# Fitting a minibinder to dihydroneopterin aldolase

The target is 7,8-dihydroneopterin aldolase from Gammaproteobacteria: MDTISIQGLKVSTIIGAHPWERTLRQTLLVDLEFAAPVREPAQSDDLQDAVDYDAVSRVVHDWIVAREAQLIETVAEGVAGLLLGEFSINWVRVSIWKPGAIPSAQRTGVTIERGKRNG

The starting design is a 65-residue minibinder: RIIMVIRTPGGYEIVVEDEEDDDGRPIYVVRLYDPNGNPIFEGEADDREQLERFLELVLEELASQ

Predicted complex (target, then binder):
Amino acid sequence: MDTISIQGLKVSTIIGAHPWERTLRQTLLVDLEFAAPVREPAQSDDLQDAVDYDAVSRVVHDWIVAREAQLIETVAEGVAGLLLGEFSINWVRVSIWKPGAIPSAQRTGVTIERGKRNG
Amino acid sequence: RIIMVIRTPGGYEIVVEDEEDDDGRPIYVVRLYDPNGNPIFEGEADDREQLERFLELVLEELASQ
């Protein structure tokens, strides 16, 4: 199964449950991997045959900013739902990373996989 | 540049730096560390008002710990 990846998408947003977390923006890192046709766009070299990666990035970014979630799990589920529902993508893996949570790690995160892998 | 360091009675530490965002705009970057020195928060304030609001709320919560 062929996939497309968008790695390290930065989203500056309100995230977290503490009252003081609701006052400043934090930067989430979003990794997306999703099933998409590769062979057909490569043969035609036509943008209309490919998934619009800029639109995916903008829709995801704008949704996260507007949602102002408390949990990164909420962000991951919502992003997966957007991709499956709005882009005719039938399988996605979403990782949401929040920096600064563990001393020996640069970030903590959640990874979910949703949809139906074909092939 | 670090412009502020606050240590709470419970051992938490808040560090505020003057920085620029990815677009070159001036911001404050705020980092919070637990009593063991572990980073537990990093956020951005666009101006002094946001910074002061954050400090008020976080110090109120952490001063009781």

The site includes a short target helix carrying Trp20, the neighboring Leu24, a strand running through Arg25 and Gln26, and a loop around Ala101. The binder meets it mainly with its helix and its third and fourth strands. Every structure and outcome here is a model's prediction, plausible but not measured.

Each step mutates the template, meaning the best design so far, and is compared with it. Mutations always refer to the binder.

## The strand pairing and the Trp20 patch

Suppose p.Glu44Leu + p.Gln50Leu enters the binder, where Glu44 makes a backbone hydrogen bond and a salt bridge with target Arg25, and Gln50 grazes target Thr23 and Leu24. What happens to binding? Probably little changes, so the template stays. Leu44 keeps the backbone bond and packs against Arg25, Leu50 remains peripheral, and binder Leu57 reaches target Pro19. Packing may make up for the lost salt bridge.

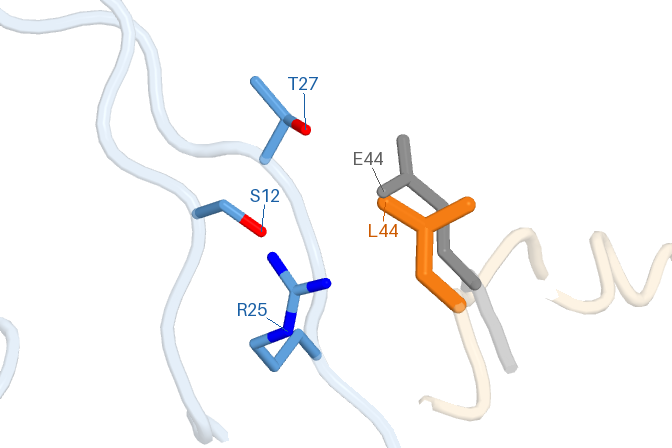
Position 44 in p.Glu44Leu, with the old side chain gray, the new one orange, and target Ser12, Arg25 and Thr27 blue. These views use one predicted model apiece and draw its polar contacts as dashes; some don't hold up in repeat predictions, and the text doesn't count them.

Binder Phe41 rests against target Trp20, Glu21, Leu24 and Gln26, and Phe54 shares Trp20 and Leu24. Does binding go down with p.Phe41Lys + p.Phe54Ile? Yes, the predicted drop is large, and the model cannot place the binder reliably. Trading two aromatic rings for a charge and a smaller side chain probably strips the cover from this hydrophobic patch.

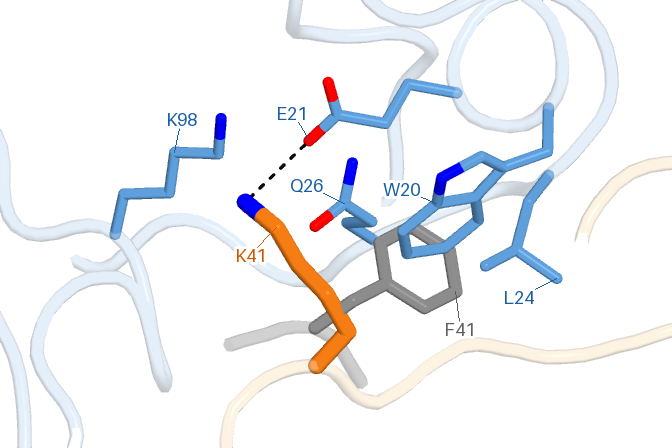
The p.Phe41Lys mutation beside target Trp20, Glu21, Leu24 and Gln26.

Is p.Asn38Ile + p.Gly43Met worth pursuing, given that binder Asn38 has no steady partner and Gly43 only skims target Leu24, Arg25 and Gln26? No, predicted binding is far worse, with no trustworthy arrangement of the complex. Glycine may leave room for the strands to approach, room that methionine would fill.

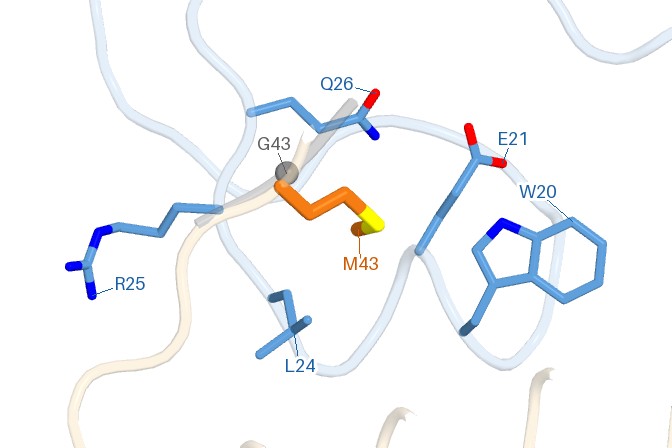
The p.Gly43Met mutation near target Leu24, Arg25 and Gln26.

Binder Val30 touches target Leu24, Leu57 touches Trp20, and Phe54 touches both. Does p.Val30Leu + p.Phe54Leu + p.Leu57Tyr leave affinity intact? No, computed affinity falls sharply and the docking becomes uncertain. All three replacements are largely hydrophobic, which suggests that shape matters here too.

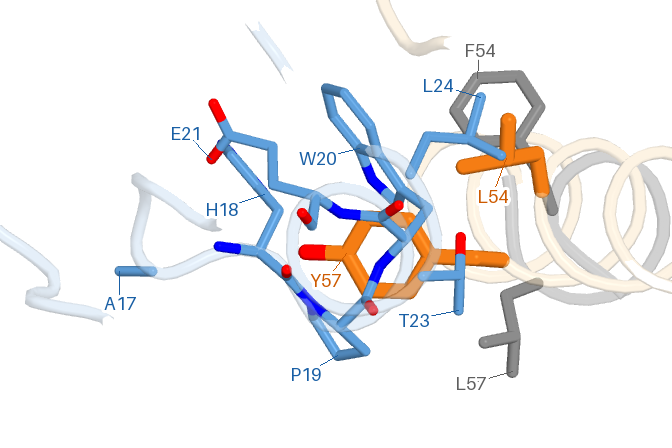
The p.Leu57Tyr + p.Phe54Leu mutations, laid onto the template's pose near target Pro19, Trp20 and Leu24.

What if we introduce p.Pro39Arg + p.Glu42Asn + p.Leu57Tyr, where binder Pro39 brushes target Ala101, Glu42 brushes Gln26, and Leu57 lies on Trp20? Binding would probably weaken. Arg39 meets target Pro103, Asn42 stays marginal, and Tyr57 spreads over Pro19, Trp20 and Thr23, while binder Arg53 loses Thr23. The tyrosine may crowd its neighbor, though it does not by itself prevent docking.

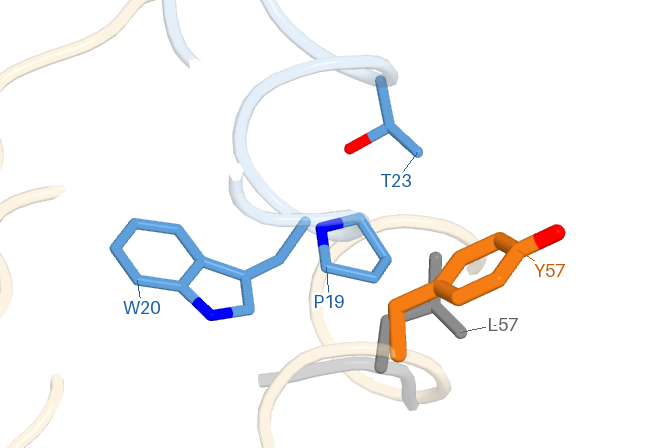
The p.Leu57Tyr mutation with target Pro19, Trp20 and Thr23.

## Around Arg25 and Leu24

Does p.Glu44Asn + p.Phe54Met lower binding, as it replaces the binder's salt bridge partner for target Arg25 and a ring on Trp20 and Leu24? Yes, heavily in the prediction, which yields no dependable complex. Asparagine is short and a poor strand former, and methionine lacks a flat ring, so either could be responsible.

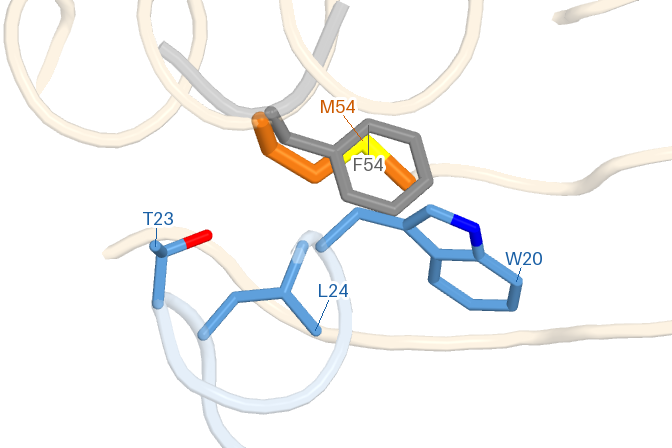
The p.Phe54Met mutation beside target Trp20, Thr23 and Leu24.

Binder Gly43 skims the target strand, Glu44 pairs with target Arg25, and Leu57 covers Trp20. Is p.Gly43Asn + p.Glu44Arg + p.Leu57Glu a promising variant? No, it is expected to bind far worse, and its placement is unclear. Possible causes include crowding at 43, like charges meeting at Arg25, and an acid against tryptophan.

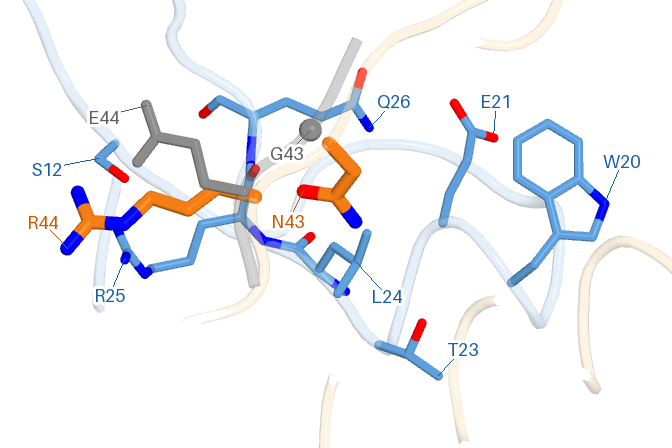
The p.Gly43Asn + p.Glu44Arg mutations, laid onto the template's pose near target Leu24, Arg25 and Gln26.

Does affinity survive p.Glu44Lys + p.Ala45Phe, which changes the partner of target Arg25 and an alanine lightly touching target Leu24? No, modelled affinity drops steeply, leaving no credible binding mode. Lysine may repel Arg25, and phenylalanine may be too bulky for its spot.

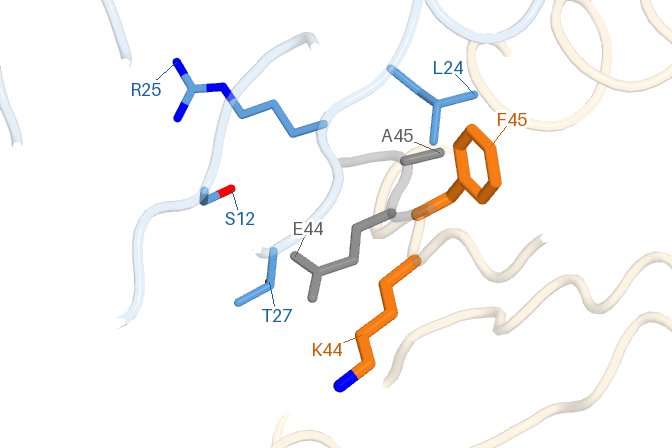
The p.Glu44Lys + p.Ala45Phe mutations near target Leu24, Arg25 and Thr27.

Suppose the binder takes p.Phe41Leu + p.Glu44Gln + p.Leu57Met, altering the ring that spans target Trp20 to Gln26, the salt bridge to Arg25, and a Trp20 contact. How does it fare? Binding likely weakens. Gln44 keeps the backbone bond and leans on Arg25, and Met57 touches Pro19 and Trp20. Leu41 holds Trp20 and Gln26 but loses Glu21 and Leu24, so leucine may be too small to stand in for the ring.

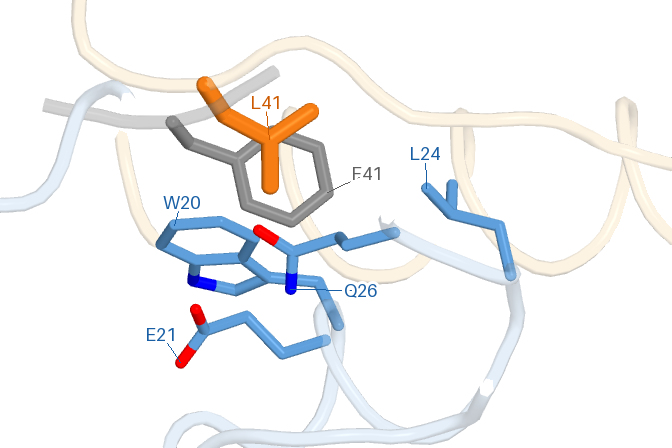
The p.Phe41Leu mutation with target Trp20, Glu21, Leu24 and Gln26.

With Phe41 still on the target's Trp20 patch and Glu44 on Arg25, does p.Phe41Asp + p.Glu44Lys reduce binding? Yes, the computed loss is large, and no convincing complex forms. Aspartate would bring a negative charge to a greasy surface near target Glu21, while lysine again faces an arginine.

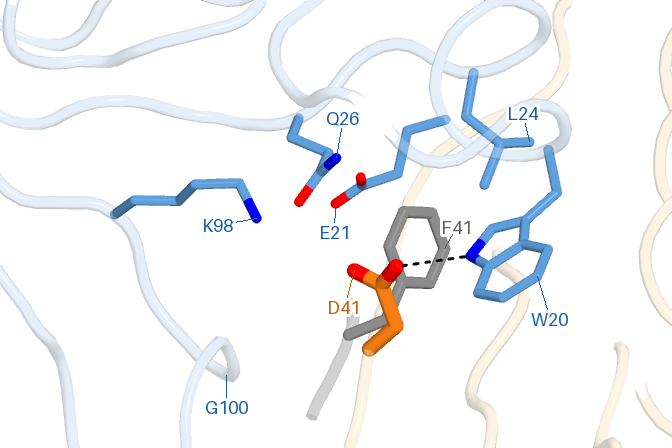
The p.Phe41Asp mutation among target Trp20, Glu21, Leu24, Gln26 and Lys98.

Is there value in p.Pro39Gln + p.Glu44Ile, replacing a faint contact with target Ala101 and the salt bridge with Arg25? Yes, predicted binding improves, and this becomes the template. Gln39 just brushes target Gly100, Ile44 keeps the backbone bond and packs along Arg25, and binder Leu57 gains Pro19. The leucine variant made the same contacts at 44 and 57 without improving. Isoleucine's preference for strands could explain the difference, as could the change at 39.

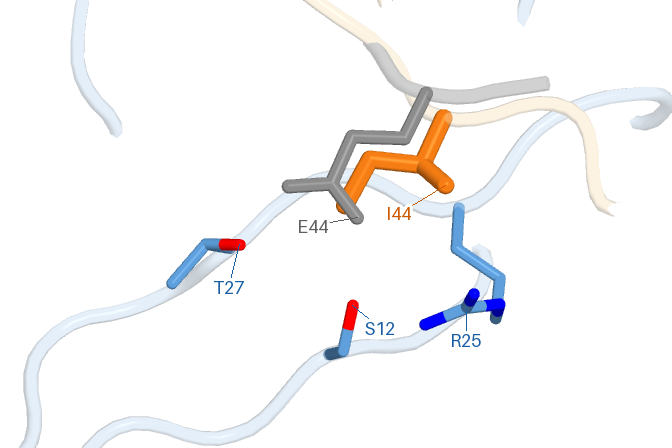
The p.Glu44Ile mutation beside target Ser12, Arg25 and Thr27.

## The Ala101 loop and the binder's sheet and helix

Binder Met4 has no steady target contact, Ile40 grazes target Gly100, Ala101 and Pro103, and Glu42 grazes Arg25 and Gln26. Does p.Met4Glu + p.Ile40Leu + p.Glu42Val preserve affinity? Yes, predicted affinity is about level, and the template is unchanged. Glu4 finds no partner, while Leu40 and Val42 touch only lightly, which may be why so little changes.

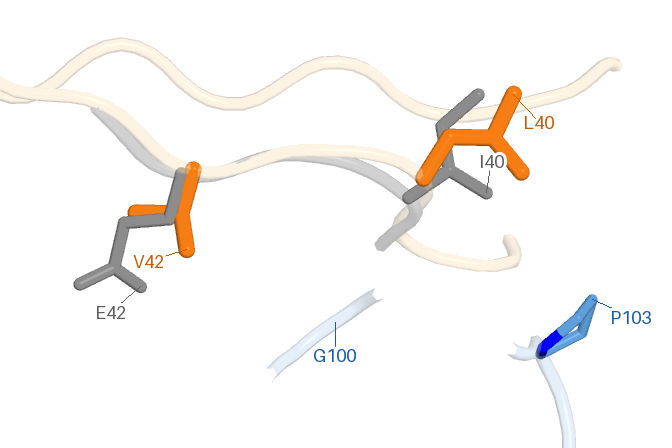
The p.Ile40Leu + p.Glu42Val mutations near target Gly100 and Pro103.

What would p.Asp34Lys + p.Phe54Trp do, with binder Asp34 at the fringe of target Pro103 and Phe54 on Trp20 and Leu24? It would probably weaken binding. Trp54 keeps both partners and adds a hydrogen bond to the Trp20 backbone, and binder Ala45 settles against Leu24. However, Lys34 has no steady contact and binder Leu57 loses Pro19. The larger ring may shift the helix, and an extra hydrogen bond is no guarantee of a gain.

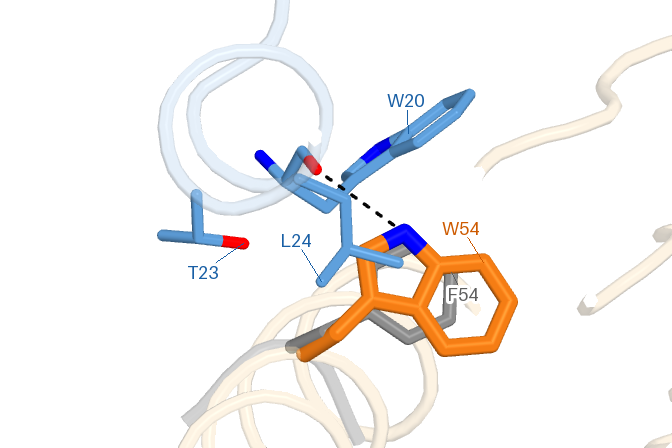
The p.Phe54Trp mutation with target Trp20, Thr23 and Leu24.

Does binding fall after p.Val30Ala + p.Glu42Val, where binder Val30 sits against target Leu24 and Glu42 skims Arg25 and Gln26? No, it is predicted to rise, and both mutations join the template. Ala30 now hardly reaches Leu24, Val42 packs against target Pro99, and binder Asn38 loses a contact it had acquired with Pro103. Val42 brought no gain in its earlier combination, so the smaller residue at 30 may let the sheet settle differently.

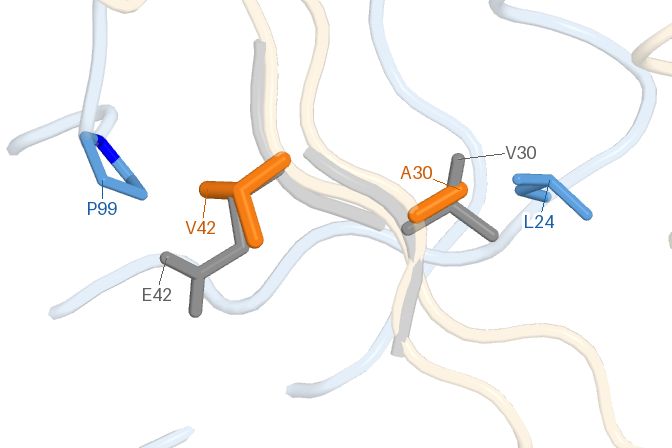
The p.Glu42Val + p.Val30Ala mutations with target Leu24 and Pro99.

Binder Leu32 touches target Trp20, and Ile44 pairs with and packs along Arg25. Should we pursue p.Leu32Ala + p.Ile44Arg? No, predicted binding is far worse. Ala32 loses hold of the target. Arg44 keeps the backbone bond and adds a hydrogen bond to target Thr27, but no longer packs on Arg25. Charge repulsion fits the other variants with a positive residue at 44, though a cavity at 32 could contribute.

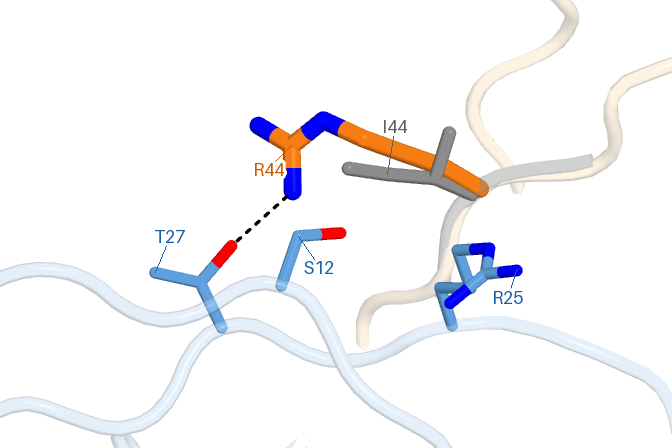
The p.Ile44Arg mutation beside target Ser12, Arg25 and Thr27.

Does affinity stay the same with p.Ile40Leu + p.Asp47Asn + p.Val58Leu, where binder Ile40 grazes target Gly100 and Ala101, Asp47 has no steady partner, and Val58 meets Trp20? No, computed affinity increases, making this the new template. Leu40 forms a backbone hydrogen bond with Ala101 and packs against Pro103, which binder Asn38 also regains. Asn47 stays unengaged, and Leu58 holds Trp20 while binder Leu32 lets go of it. Anchoring the loop plausibly helps, but Leu40 did not do this earlier, so the effect appears to depend on the other mutations.

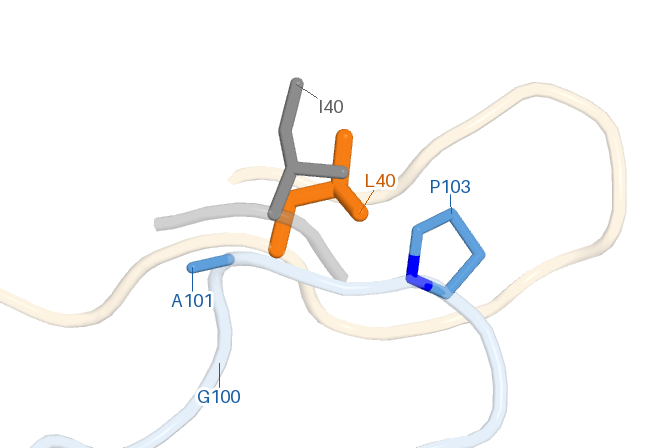
The p.Ile40Leu mutation with target Gly100, Ala101 and Pro103.

Suppose we add p.Ile3Val + p.Ile27Val, at two binder strand positions with no steady target contact. What follows? Probably little change in binding, so the template stands. Neither valine engages the target, and both resemble the residues they replace.

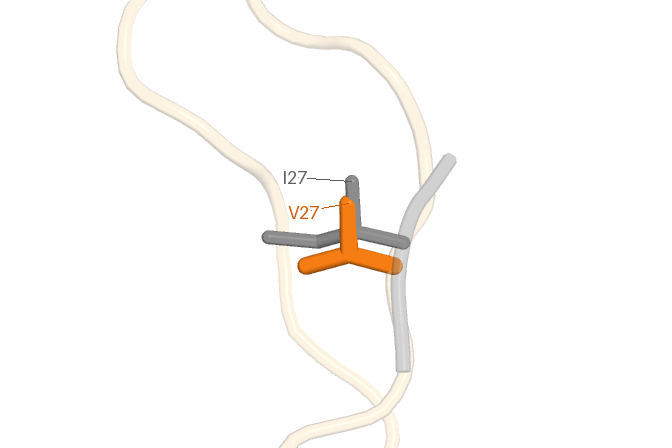
The p.Ile27Val mutation, with no target residue close enough to be drawn.

## The assembled interface

The best design overall carries p.Val30Ala + p.Pro39Gln + p.Ile40Leu + p.Glu42Val + p.Glu44Ile + p.Asp47Asn + p.Val58Leu. It is predicted to bind far better than the start, with a confidently modelled interface.

Its sequence is: RIIMVIRTPGGYEIVVEDEEDDDGRPIYVARLYDPNGNQLFVGIADNREQLERFLELLLEELASQ

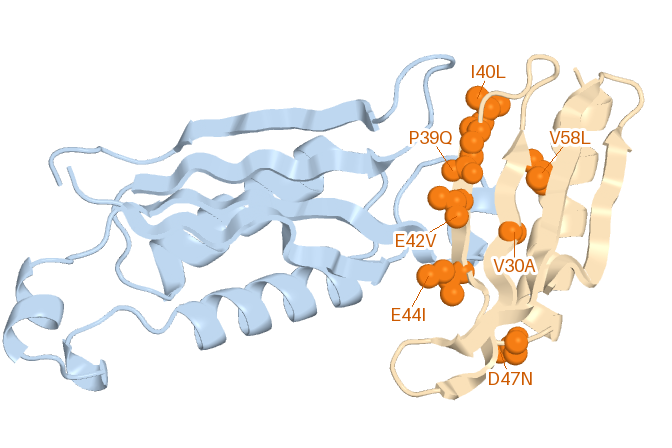
The whole final complex, with the target pale blue, the binder pale orange, and side chains that differ from the start as orange spheres.

Every step changes several residues, so preferences at single positions are inferences. The predictions favor a fitted hydrophobic cover for target Trp20 and Leu24: phenylalanines at binder 41 and 54, with leucines at 57 and 58 against the tryptophan. Every variant replacing Phe41, Phe54 or Leu57 fares worse. At the rim, binder Glu61 hydrogen bonds to target His18 and Trp20, and Arg53 rests on Thr23, though neither is ever mutated.

The binder's fourth strand holds on through backbone hydrogen bonds, from position 44 to target Arg25 and from 40 to Ala101. The predictions favor isoleucine at 44, packed along the arginine while binder Asp46 supplies a salt bridge. They also favor leucine at 40, beside Asn38 on target Pro103, in a design with alanine at 30 and valine at 42.

The changes they disfavor are positive charge at 44, charge at 41 or 57, added bulk at 30, 43 or 45, and trimming Leu32 to alanine.